The target was a macro domain-containing protein from Porphyromonas.

Target sequence: MTARQLPNGWQQLSDRSDSQYTPECISVLQENEIFIFGSNLLGRHMGGAARTAHRVFNAEMGVFEGLTGQAYALPTLDKDMHPVTPEALRASFHRLLLFVLDHSKLTFYLTEVGCGIAGWPIEDVRDLLWKAVRELSEEAYELRAMPTNLLIPKRFSKS

Starting minibinder: ESPLARYIRAAYFPDGNLEQAQDMEPIEIRSAKQFVAQFESYDLTPEERELLDALKRSLAKAEQ

Co-folded model of the target and the binder:
Amino acid sequence: MTARQLPNGWQQLSDRSDSQYTPECISVLQENEIFIFGSNLLGRHMGGAARTAHRVFNAEMGVFEGLTGQAYALPTLDKDMHPVTPEALRASFHRLLLFVLDHSKLTFYLTEVGCGIAGWPIEDVRDLLWKAVRELSEEAYELRAMPTNLLIPKRFSKS
Amino acid sequence: ESPLARYIRAAYFPDGNLEQAQDMEPIEIRSAKQFVAQFESYDLTPEERELLDALKRSLAKAEQ
């Protein structure tokens, strides 16, 4: 008997094709598809992916975390436009993962949050995402799994 | 370049033309005015001050 079993709702990344990662540019989504973008804590969705989220996917101005329209805000900048702490970003990923797992009929597209205006290195954000996975499931972490309905950037999948 | 400077460029001057901010919807204009009011008294770097001042000029022109 194998000692490891994935919980329901998770898929090993080794089972994914290249088309099961977030595209570099997203300009249109189907009705059940959600655009995850980096926000500031005042919900000023004015630049980069946040402007797309507001103008194209109906992200609500003033809402800095969670789902509005077809967009999920994930805070990466504070009220003074400084990067949030690593602990805050990891905690936001933890809440995101719980939300994604609780909404299995939706498909979520994670962008490279924190890596633009906030200036995080890709590898640092990637590592915080995987720490959040581990907090939810040691098995998912060890098997390099993500929620079946969450697409992530290719650069967040490997070291 | 600071994240604040990057934000102002991305949000208001994505084409790099500091003479005129990009077109904005009414709710975006309100957000921009709140942004200026918040950062007006901050101890900004010269680059951040230049960018904030450029935004202030664009908002003033839009009210004419």

Every structure and every change in binding described here was computed, and none was measured.

## Leu4 to Val

The binder with Leu4 to Val, in its first helix, was predicted to be comparable to the starting design, which remained our reference. Leucine had rested against the target's Met81, while the shorter valine only grazed Met81 and Asp80. A new hydrogen bond from binder Gln38 to target Asp80 may have compensated.

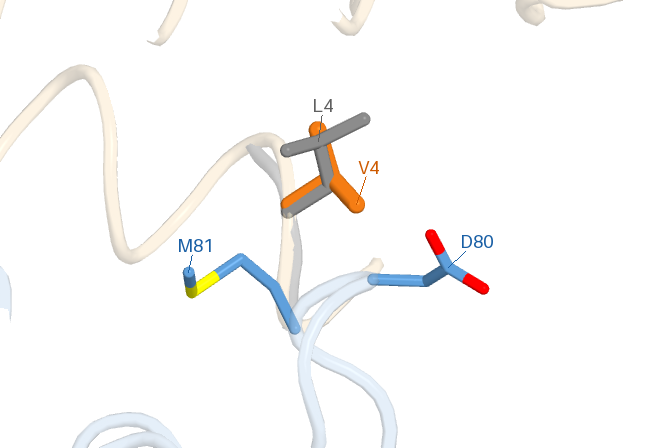
Leu4 to Val beside target Asp80 and Met81, with the old side chain gray, the new one orange and target residues blue. These views use one predicted model apiece and draw its polar contacts as dashes; the description keeps to bonds found in a majority of the models.

## Ala11 to Val

The Ala11 to Val form was predicted to grip more tightly, and it became the reference. In the first helix, alanine had touched target Met46, and valine reached Gly47 as well. Glycine has no side chain, so it plausibly left room for a slightly larger hydrophobic group.

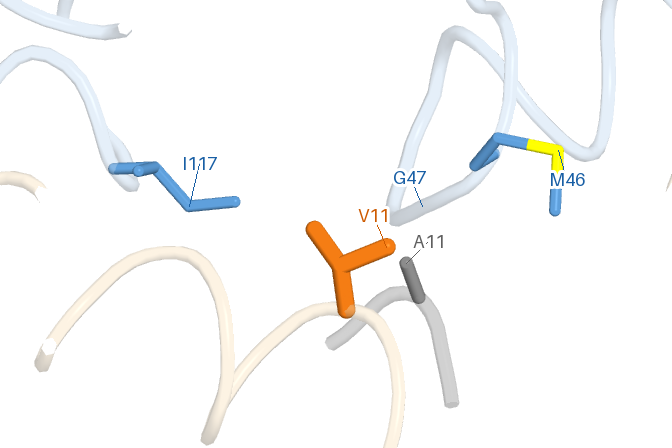
Ala11 to Val with target Met46, Gly47 and Ile117.

## Gln38 to His

All told, the Gln38 to His variant bound more weakly in the model and was set aside. From the second helix, glutamine had hydrogen-bonded to target Arg44 and the backbone of Lys79. Histidine kept the backbone bond and leaned on target Leu42, but lost Arg44, which may explain the drop.

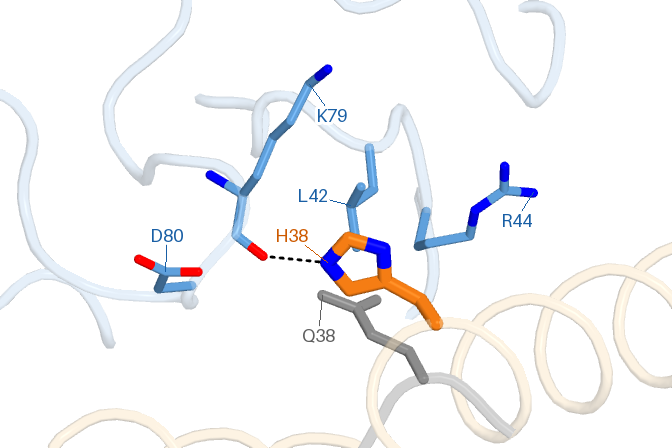
Gln38 to His with target Leu42, Arg44, Lys79 and Asp80.

## Glu25 to Tyr

With Glu25 to Tyr, in the loop before the second helix, the predictions had the reference matched, so it stayed. Tyrosine still lay against target Arg55 but could not keep glutamate's salt bridge. Binder Glu28 gained a hydrogen bond to target His54, perhaps offsetting the loss.

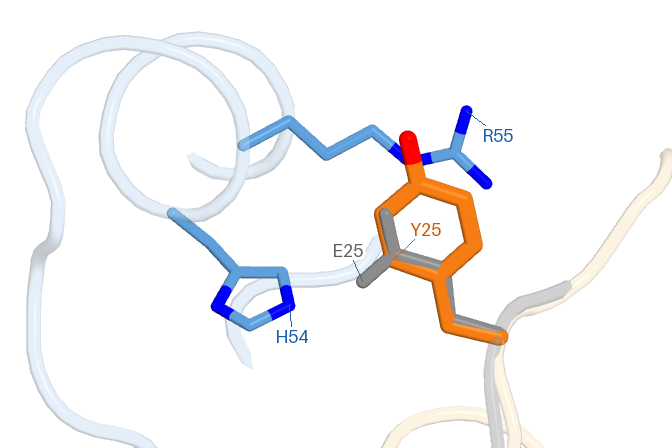
Glu25 to Tyr with target His54 and Arg55.

## Glu28 to Trp

Swapping Glu28 to Trp made the binder far less potent in the prediction, and we left it behind. This second-helix glutamate had nestled against target Met46 and His54 and formed a salt bridge with Arg55. Tryptophan gave no reliable bound structure, so the missing charge is only a suspected cause.

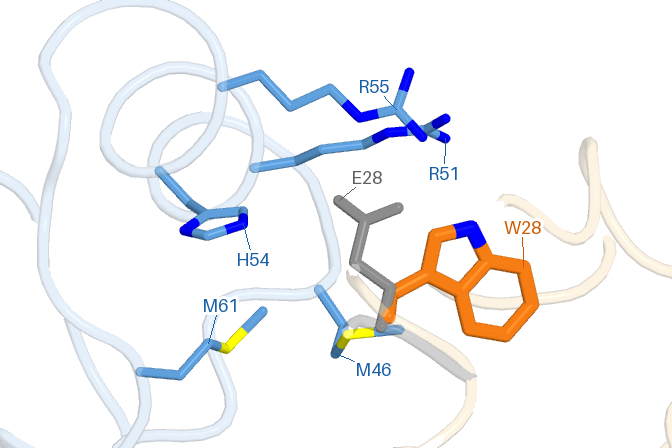
Glu28 to Trp, overlaid on the reference pose, with target Met46, Arg51, His54, Arg55 and Met61.

## Arg6 to Ile

The binder with Arg6 to Ile was predicted to be much weaker than the reference and was dropped. From the first helix, arginine had donated a hydrogen bond to the backbone of target Ile117, which isoleucine's side chain cannot do. Isoleucine met target Lys79 instead, suggesting that the binder had shifted.

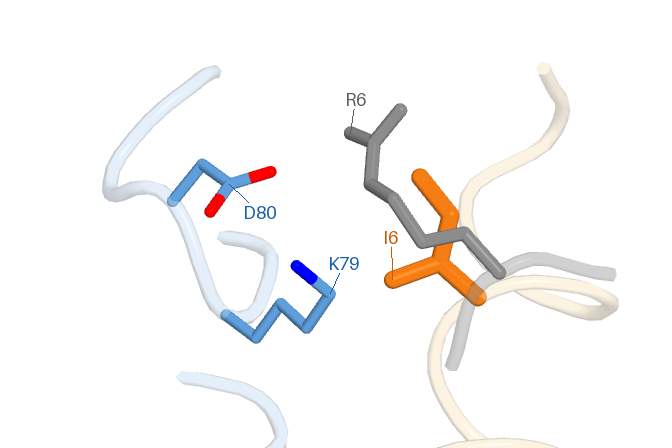
Arg6 to Ile, with the old binder overlaid on the new pose, beside target Lys79 and Asp80.

## Met24 to Leu

The Met24 to Leu form had a looser computed grip and was not kept. This loop methionine had lain against target Met46, whereas leucine merely brushed Met46 and Arg55. Both are hydrophobic, so methionine's reach and flexibility probably mattered.

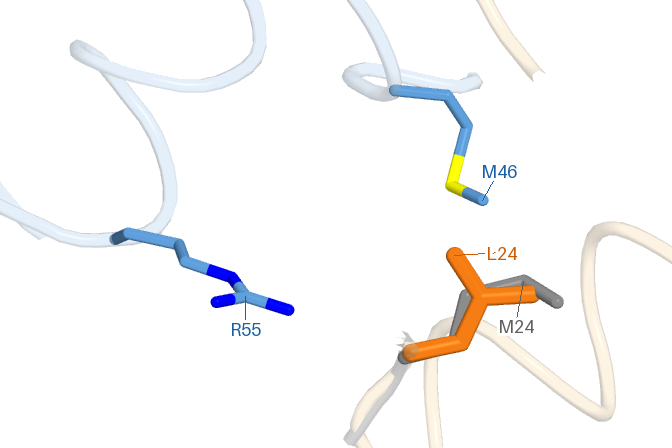
Met24 to Leu with target Met46 and Arg55.

## Gln34 to Met

Overall, the Gln34 to Met variant was predicted to bind far more weakly, and the reference stood. Both side chains, projecting from the second helix, hardly touched target Arg44. The contacts did not explain so large a loss.

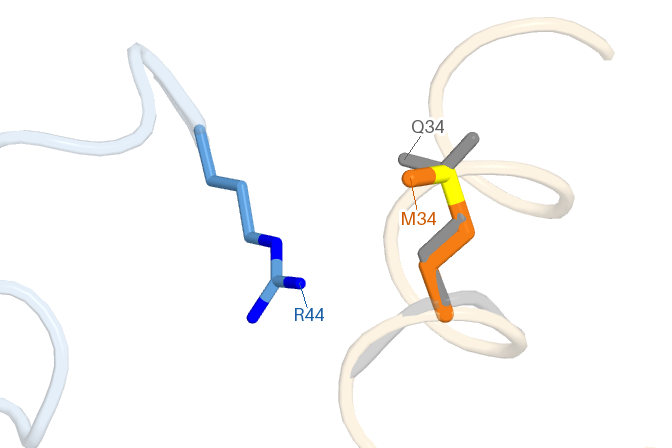
Gln34 to Met beside target Arg44.

## Phe35 to Leu

Against Phe35 to Leu, the reference remained much the better binder in the model. This second-helix phenylalanine had lightly touched target Arg44 and Met81, and leucine skimmed only Arg44. Binder Leu4 also lost its contact with Met81, so the ring may have supported the surrounding packing.

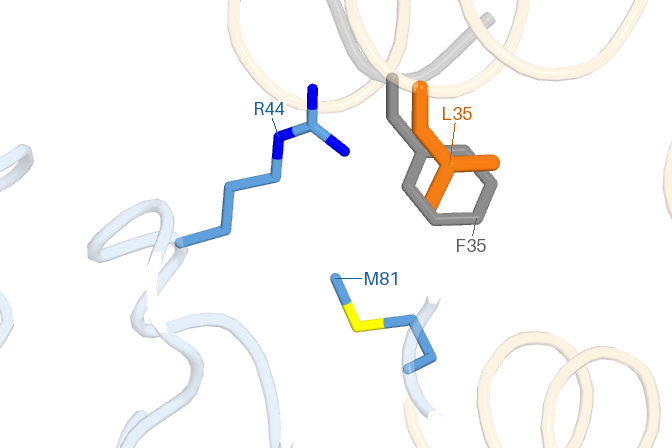
Phe35 to Leu with target Arg44 and Met81.

## Gln38 to Asn

Gln38 to Asn lowered the predicted potency and was discarded. Asparagine carries the same amide on a shorter stalk, and apparently could not reach: the bonds to target Arg44 and the Lys79 backbone both disappeared. Binder Gln34 picked up Arg44, without rescuing the variant.

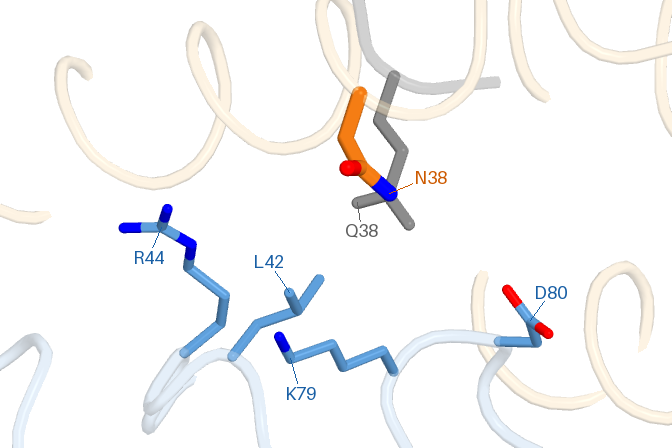
Gln38 to Asn with target Leu42, Arg44, Lys79 and Asp80.

## Gln38 to Ala

The binder with Gln38 to Ala was computed to be weaker, and the reference held. Alanine made no lasting contact with the target, though binder Gln34 again took up Arg44. As with histidine and asparagine, the direct bond from position 38 to target Arg44 was gone, a plausible common cause.

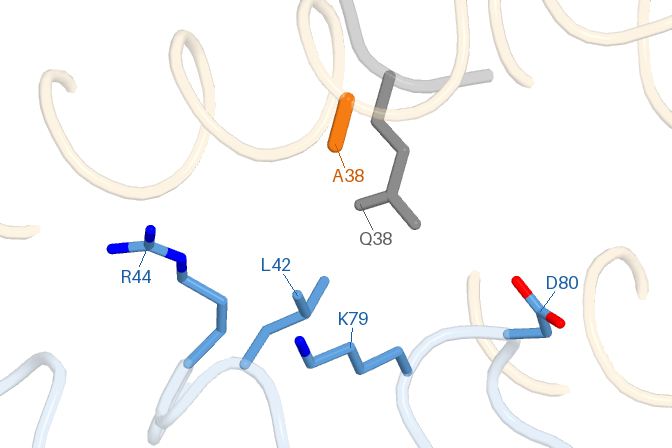
Gln38 to Ala with target Leu42, Arg44, Lys79 and Asp80.

## Tyr12 to Arg

The Tyr12 to Arg form was expected to grip far less tightly and went no further. In the first helix, tyrosine had rested on target Met46, and with arginine the model found no dependable placement. A positive charge may have been a poor substitute for a ring on that greasy surface.

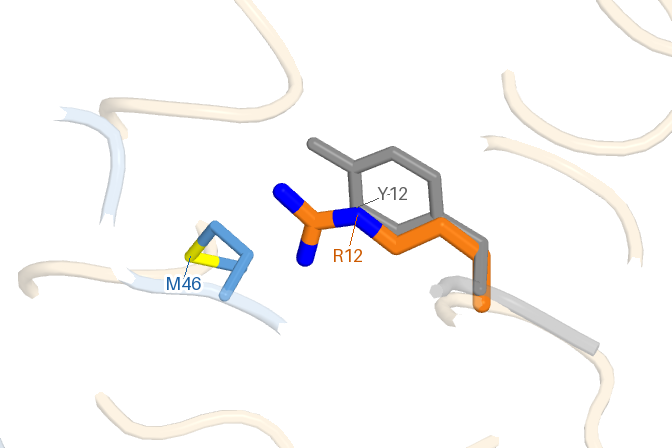
Tyr12 to Arg, overlaid on the reference pose, beside target Met46.

## Glu28 to Met

On the whole, the Glu28 to Met variant bound far more weakly in the prediction and was rejected. Like tryptophan, it left the bound arrangement uncertain. Methionine is close to glutamate in size, so this pointed toward the lost salt bridge with target Arg55, rather than bulk alone.

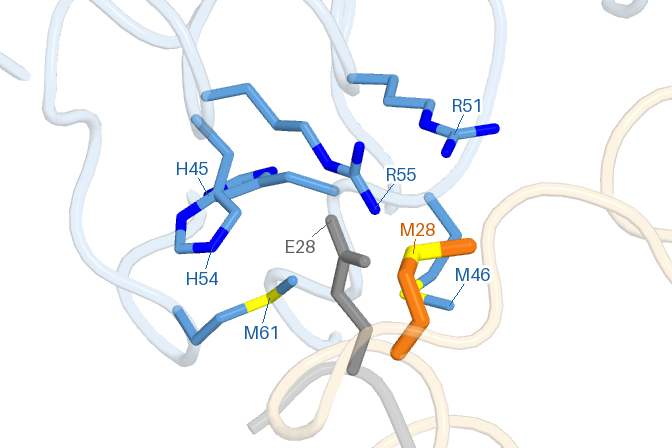
Glu28 to Met, overlaid on the reference pose, with target His45, Met46, Arg51, His54, Arg55 and Met61.

## Glu25 to Asp

With Glu25 to Asp, the reference was outperformed in the prediction, and this variant replaced it. Aspartate kept the salt bridge to target Arg55 and added a hydrogen bond to His54, while binder Glu28 gained a salt bridge to target Arg51. The shorter acid seemed to fit this basic patch better.

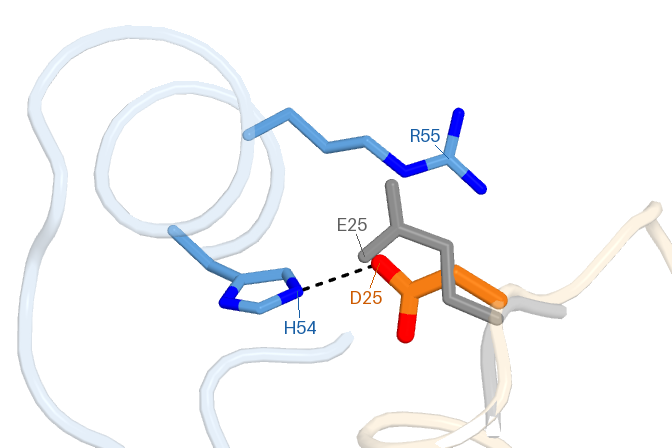
Glu25 to Asp with target His54 and Arg55.

## Ala10 to Met and Tyr42 to Ile

Together, Ala10 to Met and Tyr42 to Ile left predicted potency about equal, and neither was carried forward. In the first helix, methionine sat on target Ile117 as alanine had. In the loop after the second helix, isoleucine gave up tyrosine's hydrogen bond to target Asp80. Both swaps may have been neutral, or they may have cancelled out.

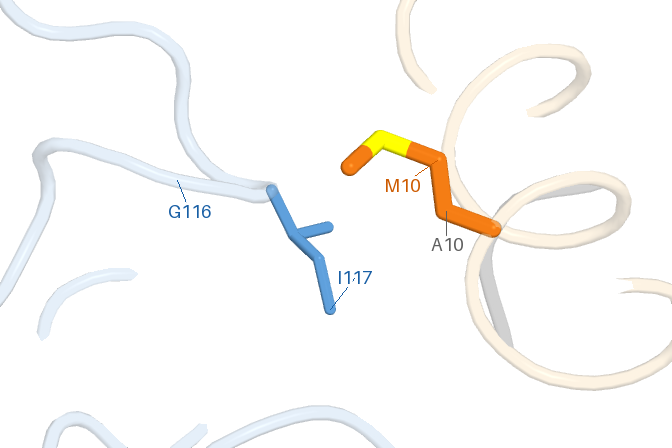
Ala10 to Met with target Gly116 and Ile117.

## Tyr12 to Phe and Glu28 to Phe

The binder with Tyr12 to Phe and Glu28 to Phe was predicted to be far weaker, so the reference stayed. Phe12 still touched target Met46. Phe28 spread across target Met46, Arg51, His54, Arg55 and Met61, but both salt bridges vanished, as did the hydrogen bonds from binder Gln22. Neither swap was tried alone, though the result fitted the earlier losses on removing Glu28.

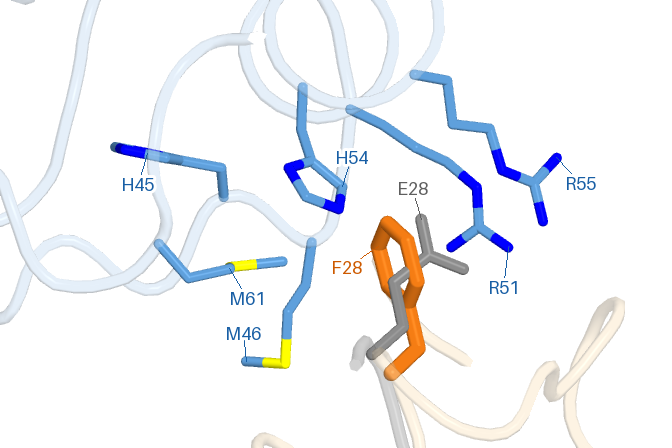
Glu28 to Phe with target His45, Met46, Arg51, His54, Arg55 and Met61.

## Phe39 to Met

The Phe39 to Met form gripped less tightly in the model and was not retained. The second-helix ring had lain against target Asp80, while methionine only glanced off Lys79. Binder Gln38 also ceded its bond with target Arg44 to Gln34, so the ring may have steadied this end of the interface.

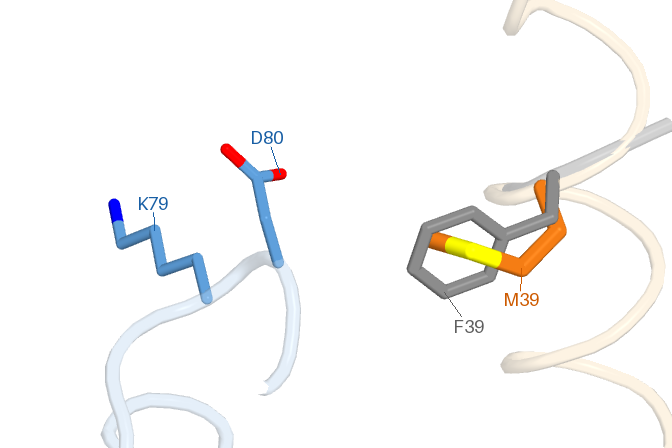
Phe39 to Met with target Lys79 and Asp80.

## Gln22 to Tyr and Gln38 to His

All told, the variant with Gln22 to Tyr and Gln38 to His was predicted to bind more strongly, and it became the reference. In the loop, Tyr22 kept the hydrogen bond to the target's Met46 backbone and lay against Arg51, though without glutamine's bond to that arginine. His38 again traded target Arg44 for Leu42. Elsewhere, binder Tyr7 bonded to the target's Arg44 backbone and the Val11 backbone to target Arg51, while binder Arg6 lost its hydrogen bond and Asp25 its salt bridge.

Histidine alone had lowered predicted binding in an earlier reference. Tyrosine was never tried alone, however, so we could credit only the pair.

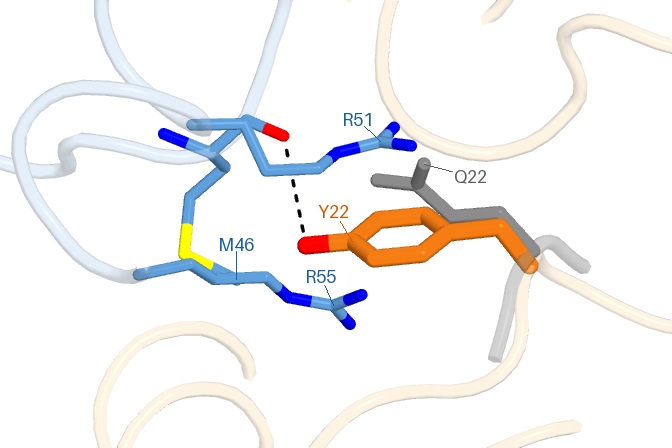
Gln22 to Tyr with target Met46, Arg51 and Arg55.

## What the target wanted

The best design carried Val11, Tyr22, Asp25 and His38. It was predicted to bind far better than the start, through a confidently modelled interface.

Final sequence: ESPLARYIRAVYFPDGNLEQAYDMDPIEIRSAKQFVAHFESYDLTPEERELLDALKRSLAKAEQ

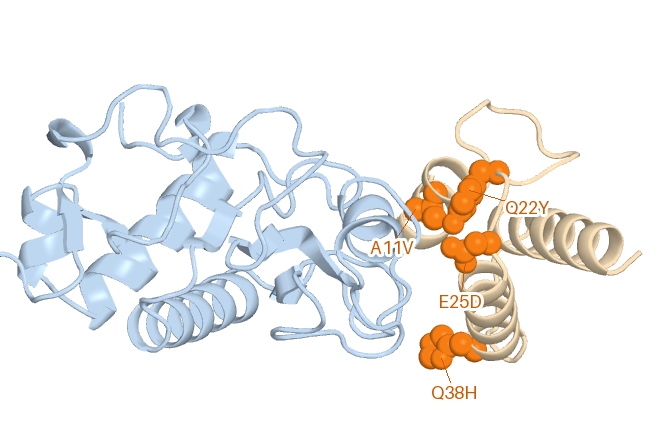
The final complex, with the target pale blue, the binder pale orange and the changed side chains as orange spheres.

Around target Met46 and Gly47, the predictions favored hydrophobic cover from binder Val11 and Met24, with a ring at position 12. Facing target Arg51, His54 and Arg55, they favored acids, above all Glu28, with the shorter aspartate at position 25.

Near target Asp80 and Met81, they favored the aromatic Phe35 and Phe39, while binder Tyr7 spanned target Leu77, Met81 and Ile117 throughout the final interface's first-helix face. Position 38 did best with a side chain that could hydrogen-bond to the target's Lys79 backbone: glutamine, or histidine when paired with Tyr22.

The predictions argued against hydrophobic replacements for Glu28, Arg6 or Gln34, arginine at position 12, leucine for Met24, short side chains at position 38, and giving up either phenylalanine ring.